Engineer: The target is a Deinococcus protein with an alkyl hydroperoxide reductase subunit C/thiol-specific antioxidant domain: MSLAALRGEAVIVQFGDVGCAVCRENDRLLRHYQLEYVTHGLVVVSLHEQATLDELRRYDAEFTFSTWTGLDPGQAIARRYHALPIPTTVFIDRDGFMRDVRRGRLDEDELLRSLQGLL

The starting nanobody is: QVQLVESGGGLVQAGGSLRLSCAASGYTSGLNSWGWFRQAPGKEREGVAAMNERLGQTLYADSVKGRFTISRDKGKNTVYLQMDSLKPEDTATYYCAASGRRGGFTRVIQWGQGTQVTVSS

Predicted structure:
């Protein structure tokens, strides 16, 4: 899946890893808001440096059945967005421009401020 | 203009099932995303289930995962919410929403009027 295919959508990307507890807590919060705003064009993508297909499926099943979860081998995408170290959450507007970056554990109020700026 | 009409709500005992329907009519060209939302008295509206047909996604709230199923009948322009193993906390007014691309952006096109679901213990 390509981020370019998401043009026209507001996009939040978390760069993380399947074994990262903070990443899981962030994704729980992000997936909640993805559901609340999917009809407004919000898409959440979770990218992991490495994982087997079973690990990705288990990760998705823990919180939701259907989200965009994939791999970022060698952290190539994370480096392009200057989104290291993990977890880092990047906020991309509907035209594909990065509007905000949040490092570490997400605070819900800060998340909502960043999200409102995208919508 | 799009019109959405929800139906299928009612009173049901805990553990029971209901199937909600959301029929779309009018200018339905370009609709590609659907959501079910609910609001209990004194609470904020919350998302229950959604689908984005353009991106191949389905989403569920953790509180309904495994019990509720969203589906769509393209031939009837109708979206369904199958609700099984209902609990008293599922009591709420349920709203359907439809969205699609307008001006290059995805946005909500229409909401339904709501249908009441009451689950007694």
């Amino acid at each position: 899946m390509s981020l370019a295919a998401l043009r026209g959508e507001a996009v939040i990307v978390q760069f993380g890893d399947v074994g990262c507890a903070v990443c899981r807590e962030n994704d729980r919060l992000l997936r909640h808001y993805q559901l609340e705003y999917v009809t407004h064009g919000l898409v959440v993508v979770s990218l992991h440096e490495q994982a087997t297909l079973d690990e990705l499926r288990r990760y998705d099943a823990e919180f939701t059945f259907s989200t965009w979860t994939g791999l970022d081998p060698g952290q190539a995408i994370a480096r392009r967005y200057h989104a290291l170290p993990i977890p880092t959450t990047v906020f991309i507007d509907r035209d594909g421009f990065m509007r905000d970056v949040r490092r570490g554990r997400l605070d819900e109020d800060e998340l909502l401020r960043s999200l409102q700026g995208l919508l | 203009q799009v019109q959405l009409v929800e139906s299928g709500g009612g009173l049901v005992q805990a553990g029971g099932s209901l199937r909600l329907s959301c029929a779309a009519s009018g200018y339905t060209s370009g609709l590609n995303s659907w959501g079910w939302f609910r609001q209990a008295p004194g609470k904020e509206r919350e998302g229950v289930a959604a689908m984005n047909e353009r991106l191949g996604q389905t989403l569920y709230a953790d509180s309904v995962k495994g019990r509720f199923t969203i589906s769509r009948d393209k031939g009837k322009n109708t979206v369904y919410l199958q609700m099984d193993s209902l609990k008293p906390e599922d009591t709420a007014t349920y709203y359907c929403a439809a969205s699609g691309r307008r001006g290059g952006f995805t946005r909500v096109i229409q909401w339904g009027q709501g249908t009441q679901v009451t689950v007694s213990s």

Where does it sit?

Analyst: Numbering each chain sequentially, its framework meets target Glu36, CDR2 covers target Leu35, Val38 and Trp68, and CDR3 lies against target Thr39 and His40. Both loops reach target Glu9. All structures and binding effects here come from computation, not measurement.

Engineer: The first trial combines p.Leu55Lys and p.Arg107Tyr. Gain or loss for binding?

Analyst: A large predicted loss, with no reliable pose. Leu55 in CDR2 originally rests against target Leu6, Glu9 and Trp68, while Arg107 in CDR3 grazes target Thr39. Lysine may suit that largely greasy patch poorly, but the pair cannot be separated.

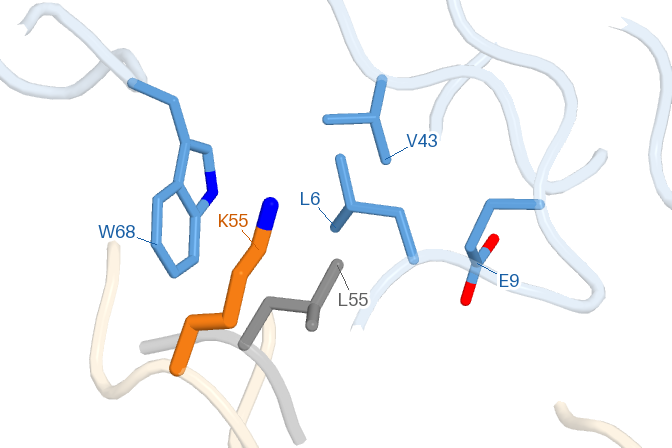
Here p.Leu55Lys is overlaid on the earlier pose near target Leu6, Glu9 and Trp68, with the old side chain gray, the new orange and target residues blue. Dashes in these pictures mark polar contacts in a single prediction; the text goes by what most predictions agree on, which may be fewer bonds.

Engineer: Are p.Leu59Asp and p.Phe105Tyr an upgrade or a downgrade?

Analyst: A predicted downgrade. In CDR2, Asp59 hydrogen-bonds to target Thr64 and keeps Leu35, but loses leucine's contacts with Gln34 and Val38. In CDR3, Tyr105 stays against target Arg94 and adds a bond to Asp95. The lost hydrophobic packing may outweigh both bonds.

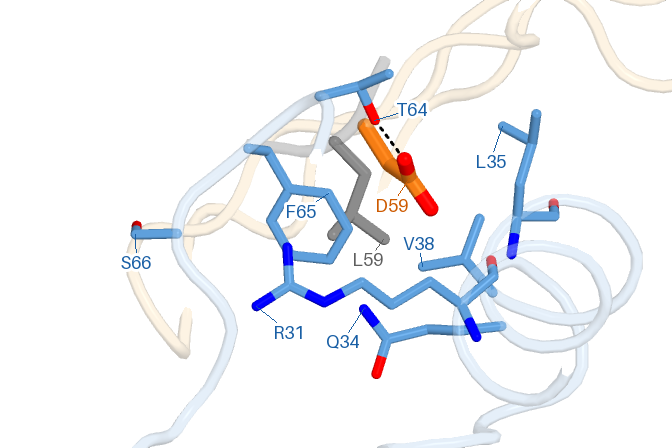
The p.Leu59Asp replacement, with target Gln34, Leu35, Val38 and Thr64.

Engineer: True or false: p.Thr58Ile with p.Ala97Tyr favors binding.

Analyst: False; predicted binding hardly moves. Position 58 only brushes the target around Ser66 either way. Tyr97 presses on target Thr39 where alanine scarcely reaches, but binder Ser99 loses its hold there, suggesting an even trade.

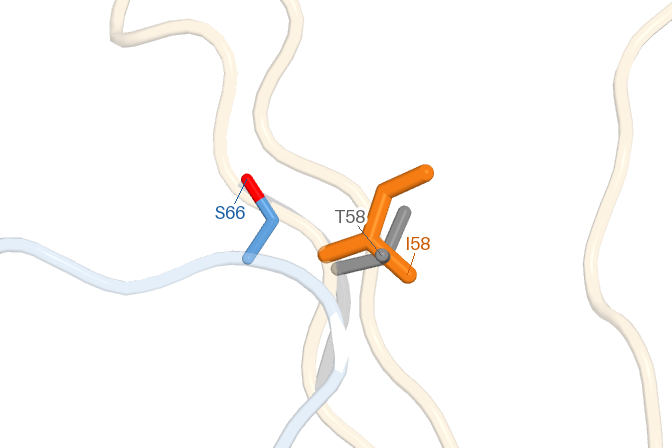
The p.Thr58Ile replacement, with target Ser66.

Engineer: What's the verdict on p.Asn52Thr and p.Thr106Ile?

Analyst: Neutral, as modelled. Position 52 stays marginal, near target Val38. Ile106 gives up threonine's bonds to target Glu9 and Arg94, but binder Arg107 gains a salt bridge to Glu9, perhaps compensating.

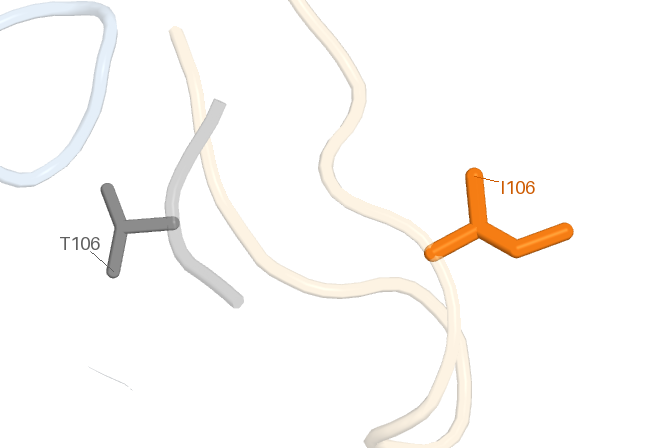
The p.Thr106Ile replacement, with the old binder overlaid on the new pose and no target residue close enough to draw.

Engineer: Do p.Arg107Tyr and p.Ile109Pro gain or lose?

Analyst: A predicted gain, and both enter the reference, our best design so far. Tyr107 lies against target Arg94, and Pro109 meets target Thr39, where the old residues make little or no contact. Proline may also stiffen CDR3. Tyrosine's presence here casts more suspicion on Lys55 in the first trial.

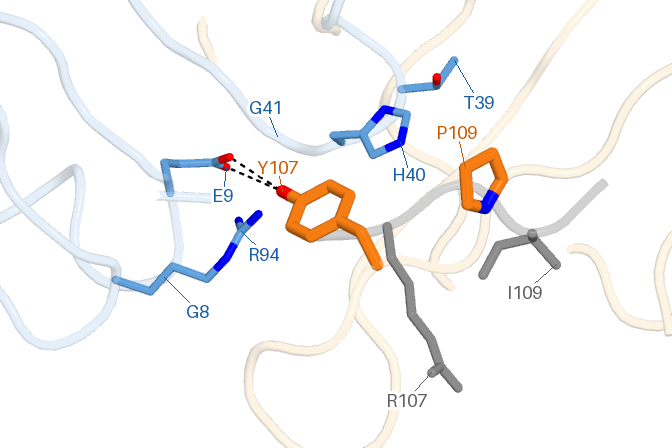
The p.Arg107Tyr and p.Ile109Pro replacements, with target Thr39, His40 and Arg94.

Engineer: Upgrade or downgrade for p.Asn52Arg with p.Arg54Asn?

Analyst: A predicted upgrade, and both join the reference. The salt bridge to target Glu9 moves from position 54 to Arg52, which also reaches target Val38 and the Leu42 backbone, far more than Asn52 does. Asn54 hydrogen-bonds to Glu9, and binder Tyr107 now leans on it too. Surrounding that carboxylate plausibly helps.

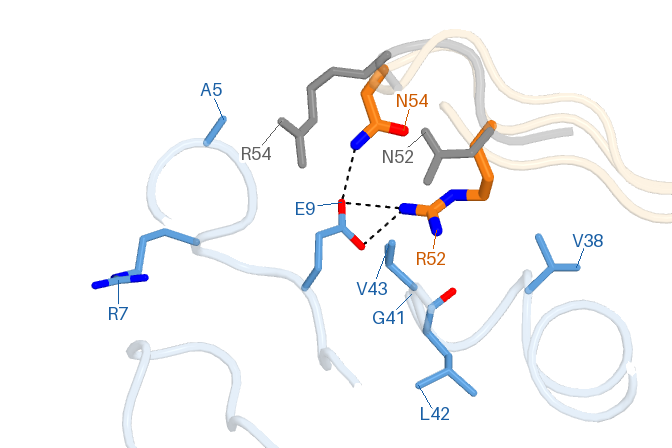
The p.Asn52Arg and p.Arg54Asn replacements, with target Glu9, Val38 and Leu42.

Engineer: True or false: p.Leu59Lys with p.Ser99Glu improves on the reference.

Analyst: False; predicted binding falls sharply, and no dependable pose emerges. In the reference, Leu59 nestles among target Gln34, Leu35, Val38 and Phe65, and Ser99 bonds to the target's Thr39 backbone. Burying a charge at either spot could be costly.

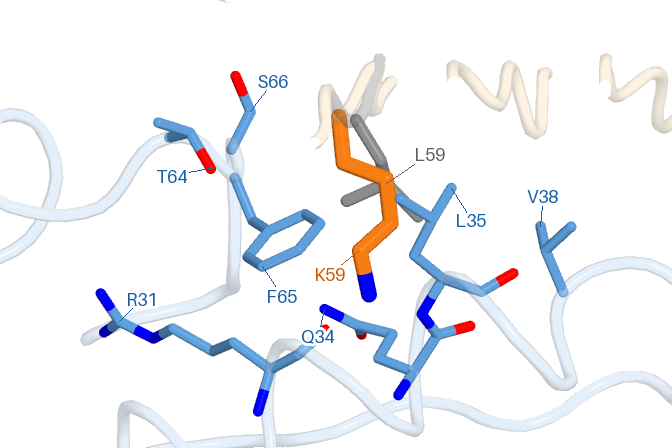
The p.Leu59Lys replacement overlaid on the earlier pose, with target Leu35, Val38 and Phe65.

Engineer: The verdict on p.Leu59Trp and p.Tyr107Thr?

Analyst: Strongly unfavorable in the prediction. Trp59 bonds to the target's Ser66 backbone but leaves Leu35 and Phe65. Thr107 loses tyrosine's bond to target Glu9 and its snug fit against His40 and Gly41. One may be too bulky, the other too short.

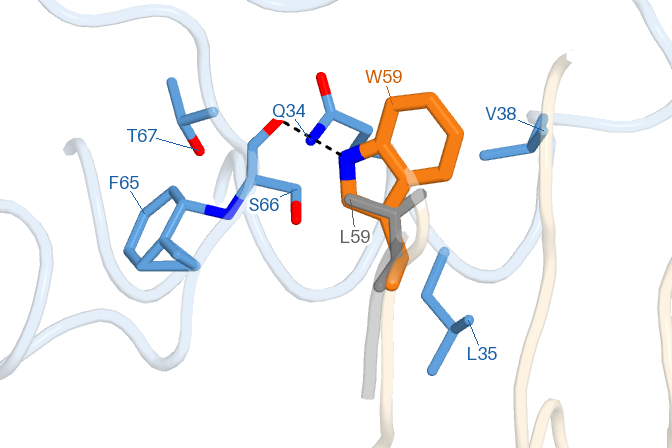
The p.Leu59Trp replacement, with target Leu35, Val38, Phe65 and Ser66.

Engineer: Gain or loss with p.Arg52Asn and p.Pro109Val?

Analyst: A large expected loss. Asn52 drops the salt bridge and merely skims target Val43. Val109 has no lasting contact, whereas proline covers target Thr39 and His40. Binder Tyr107 also leaves target Glu9, so both loops seem to loosen.

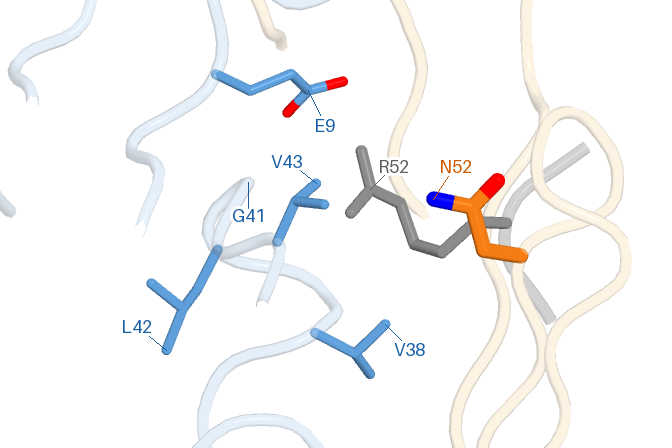
The p.Arg52Asn replacement, with target Glu9, Val38 and Val43.

Engineer: And p.Arg52Asn with p.Gln57Leu, upgrade or downgrade?

Analyst: Neither; a sideways move in the prediction, so the reference stays. The salt bridge goes again, Leu57 trades glutamine's contact with target Trp68 for Thr67, and binder Leu55 regains target Leu6 and Glu9. Either these compensate, or Val109 accounts for much of the previous loss.

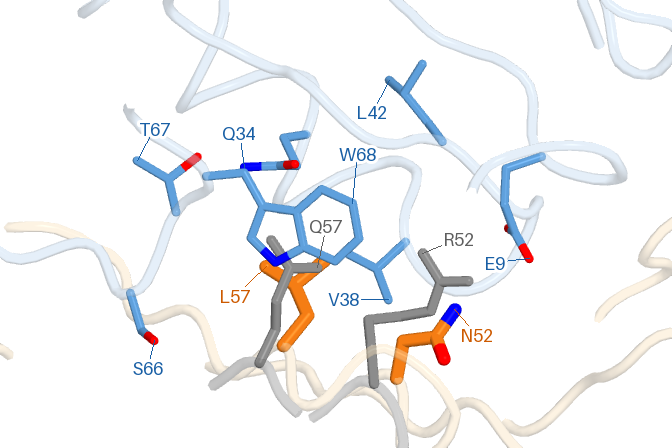
The p.Gln57Leu and p.Arg52Asn replacements, with target Glu9, Thr67 and Trp68.

Engineer: True or false: p.Ala50Asn with p.Thr58Ile favors binding.

Analyst: False; it is predicted to be much weaker. Asn50 keeps alanine's contact with target Val38 and bonds to the Leu35 backbone, but binder Leu59 loses Val38, possibly through crowding. Ile58 lacks the backbone bond to target Ser66 that Thr58 makes in this reference.

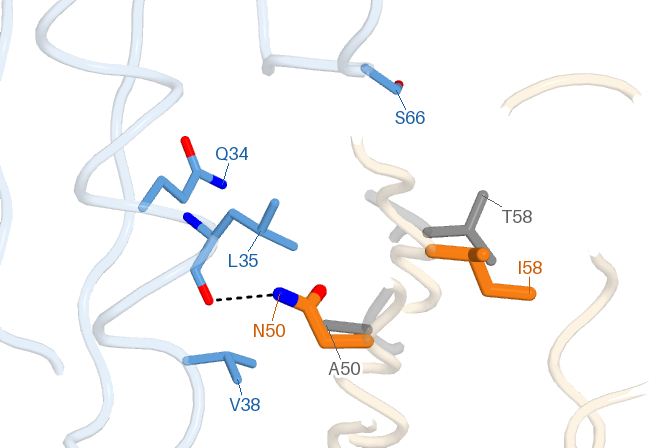
The p.Ala50Asn and p.Thr58Ile replacements, with target Leu35, Val38 and Ser66.

Engineer: What's the verdict on p.Ala97Lys and p.Pro109Glu?

Analyst: Unfavorable, with far weaker modelled binding. Lys97 adds bonds to target Thr39 and His40, but Glu109 hardly reaches them. The new bonds may not repay the loss of proline and the cost of drawing charges out of water.

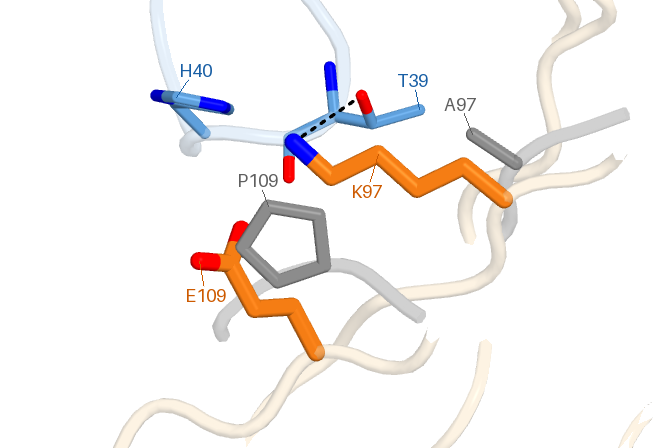
The p.Pro109Glu and p.Ala97Lys replacements, with target Thr39 and His40.

Engineer: Are p.Ala97Thr and p.Ser99Leu a gain or a loss?

Analyst: A predicted loss. Both touch target Thr39, position 97 more than before, but leucine has no hydroxyl to keep serine's bond to that backbone. Binder Arg52 also loses its bond to target Leu42. Extra packing seems a poor substitute.

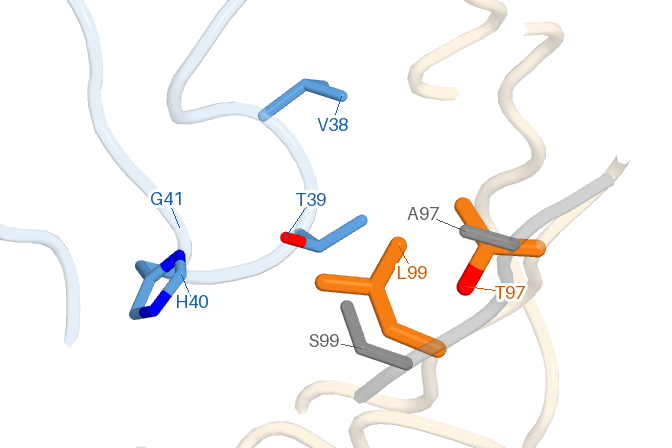
The p.Ser99Leu and p.Ala97Thr replacements, with target Thr39 and His40.

Engineer: Is p.Ser99Leu with p.Pro109Asn an upgrade or a downgrade?

Analyst: An expected downgrade. The same two bonds disappear, and Asn109 lets go of target Thr39 and His40. Leu99 is the shared suspect, though it is never tried alone.

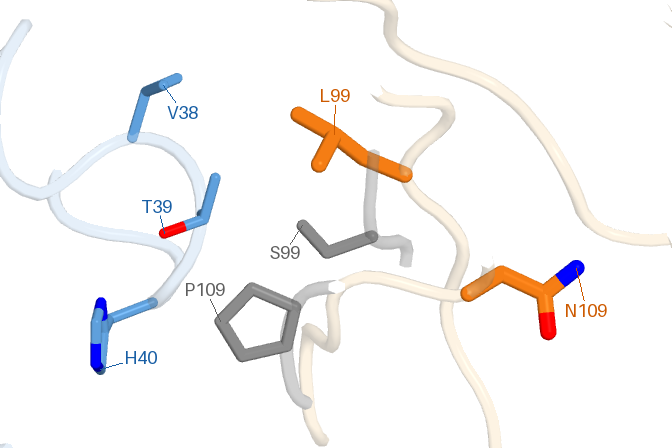
The p.Ser99Leu and p.Pro109Asn replacements, with target Val38, Thr39 and His40.

Engineer: True or false: p.Ser99Pro with p.Pro109Lys helps binding.

Analyst: False; the predicted drop is large. Lys109 still covers target Thr39 and His40, but Pro99 cannot donate serine's hydrogen bond, and binder Tyr107 leaves target Glu9. Moving the proline may reshape CDR3.

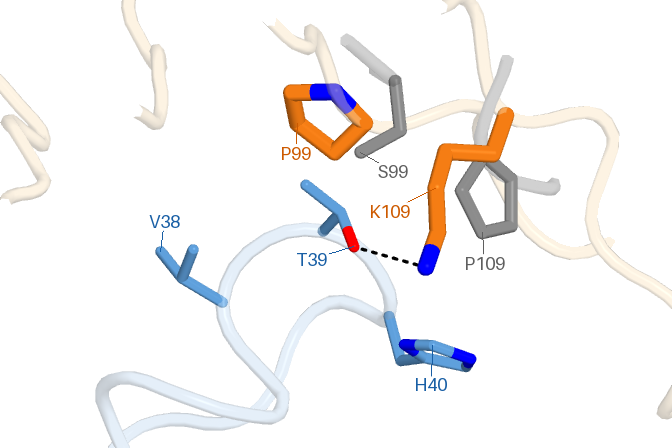
The p.Pro109Lys and p.Ser99Pro replacements, with target Thr39 and His40.

Engineer: Your verdict on p.Arg52Ile and p.Pro109Leu?

Analyst: Very unfavorable, as computed. Ile52 keeps target Val38 but cannot make arginine's polar links to Glu9 and Leu42. Leu109 keeps target Thr39, yet both it and binder Tyr107 lose His40. Hydrophobicity alone appears insufficient.

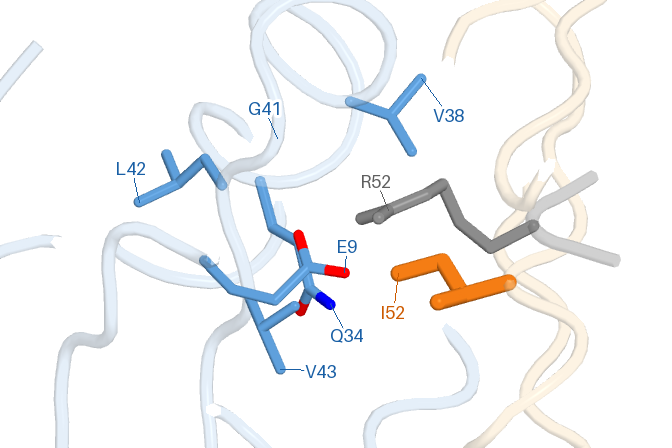
The p.Arg52Ile replacement, with target Glu9, Val38 and Leu42.

Engineer: Gain or loss for p.Arg52Ile with p.Arg101Asn?

Analyst: A predicted loss, though a smaller one. Ile52 again holds only target Val38, while Asn101 in CDR3 bonds to the target's Gly8 backbone, which arginine only grazes. That bond, or keeping Pro109, may soften the fall.

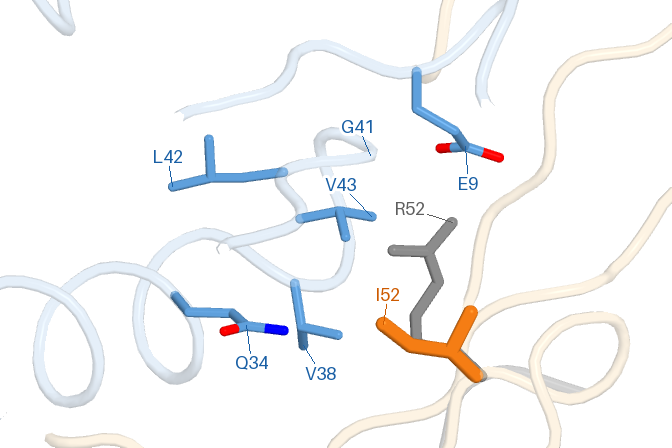
The p.Arg52Ile replacement, with target Glu9, Val38, Gly41 and Leu42.

Engineer: Which design is best overall?

Analyst: The reference carrying p.Asn52Arg, p.Arg54Asn, p.Arg107Tyr and p.Ile109Pro. It is predicted to bind far better than the start, with moderate confidence in its interface: QVQLVESGGGLVQAGGSLRLSCAASGYTSGLNSWGWFRQAPGKEREGVAAMRENLGQTLYADSVKGRFTISRDKGKNTVYLQMDSLKPEDTATYYCAASGRRGGFTYVPQWGQGTQVTVSS

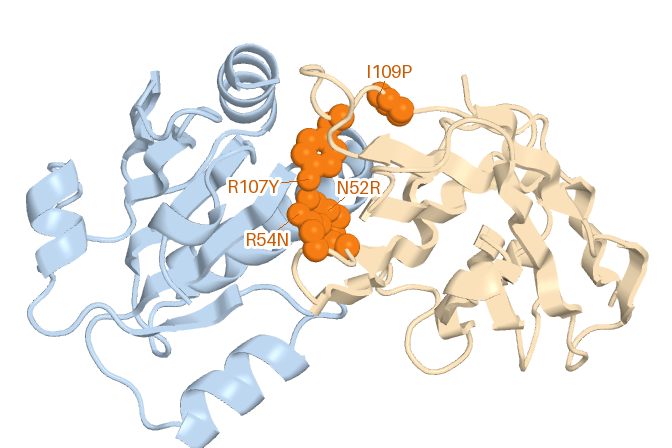
The whole final complex, with the target pale blue, the binder pale orange and side chains that differ from the start as orange spheres.

Engineer: What does this target want from a binder?

Analyst: The predictions favor hydrogen-bond donors around target Glu9, here Arg52, Asn54 and Tyr107, although Asn52 is tolerated alongside Leu57. They favor modest hydrophobic side chains, Ala50 and Leu59, at target Val38, and Leu55 against target Trp68. At target Thr39 and His40, they favor Ser99's small hydroxyl and Pro109's compact, rigid ring.

They disfavor variants with a charge at binder position 55, 59 or 99, extra bulk at 50 or 59, isoleucine at 52, or threonine at 107. Every variant replacing Ser99 or Pro109 has weaker predicted binding. Since all replacements come in pairs, these preferences for single residues remain inferences.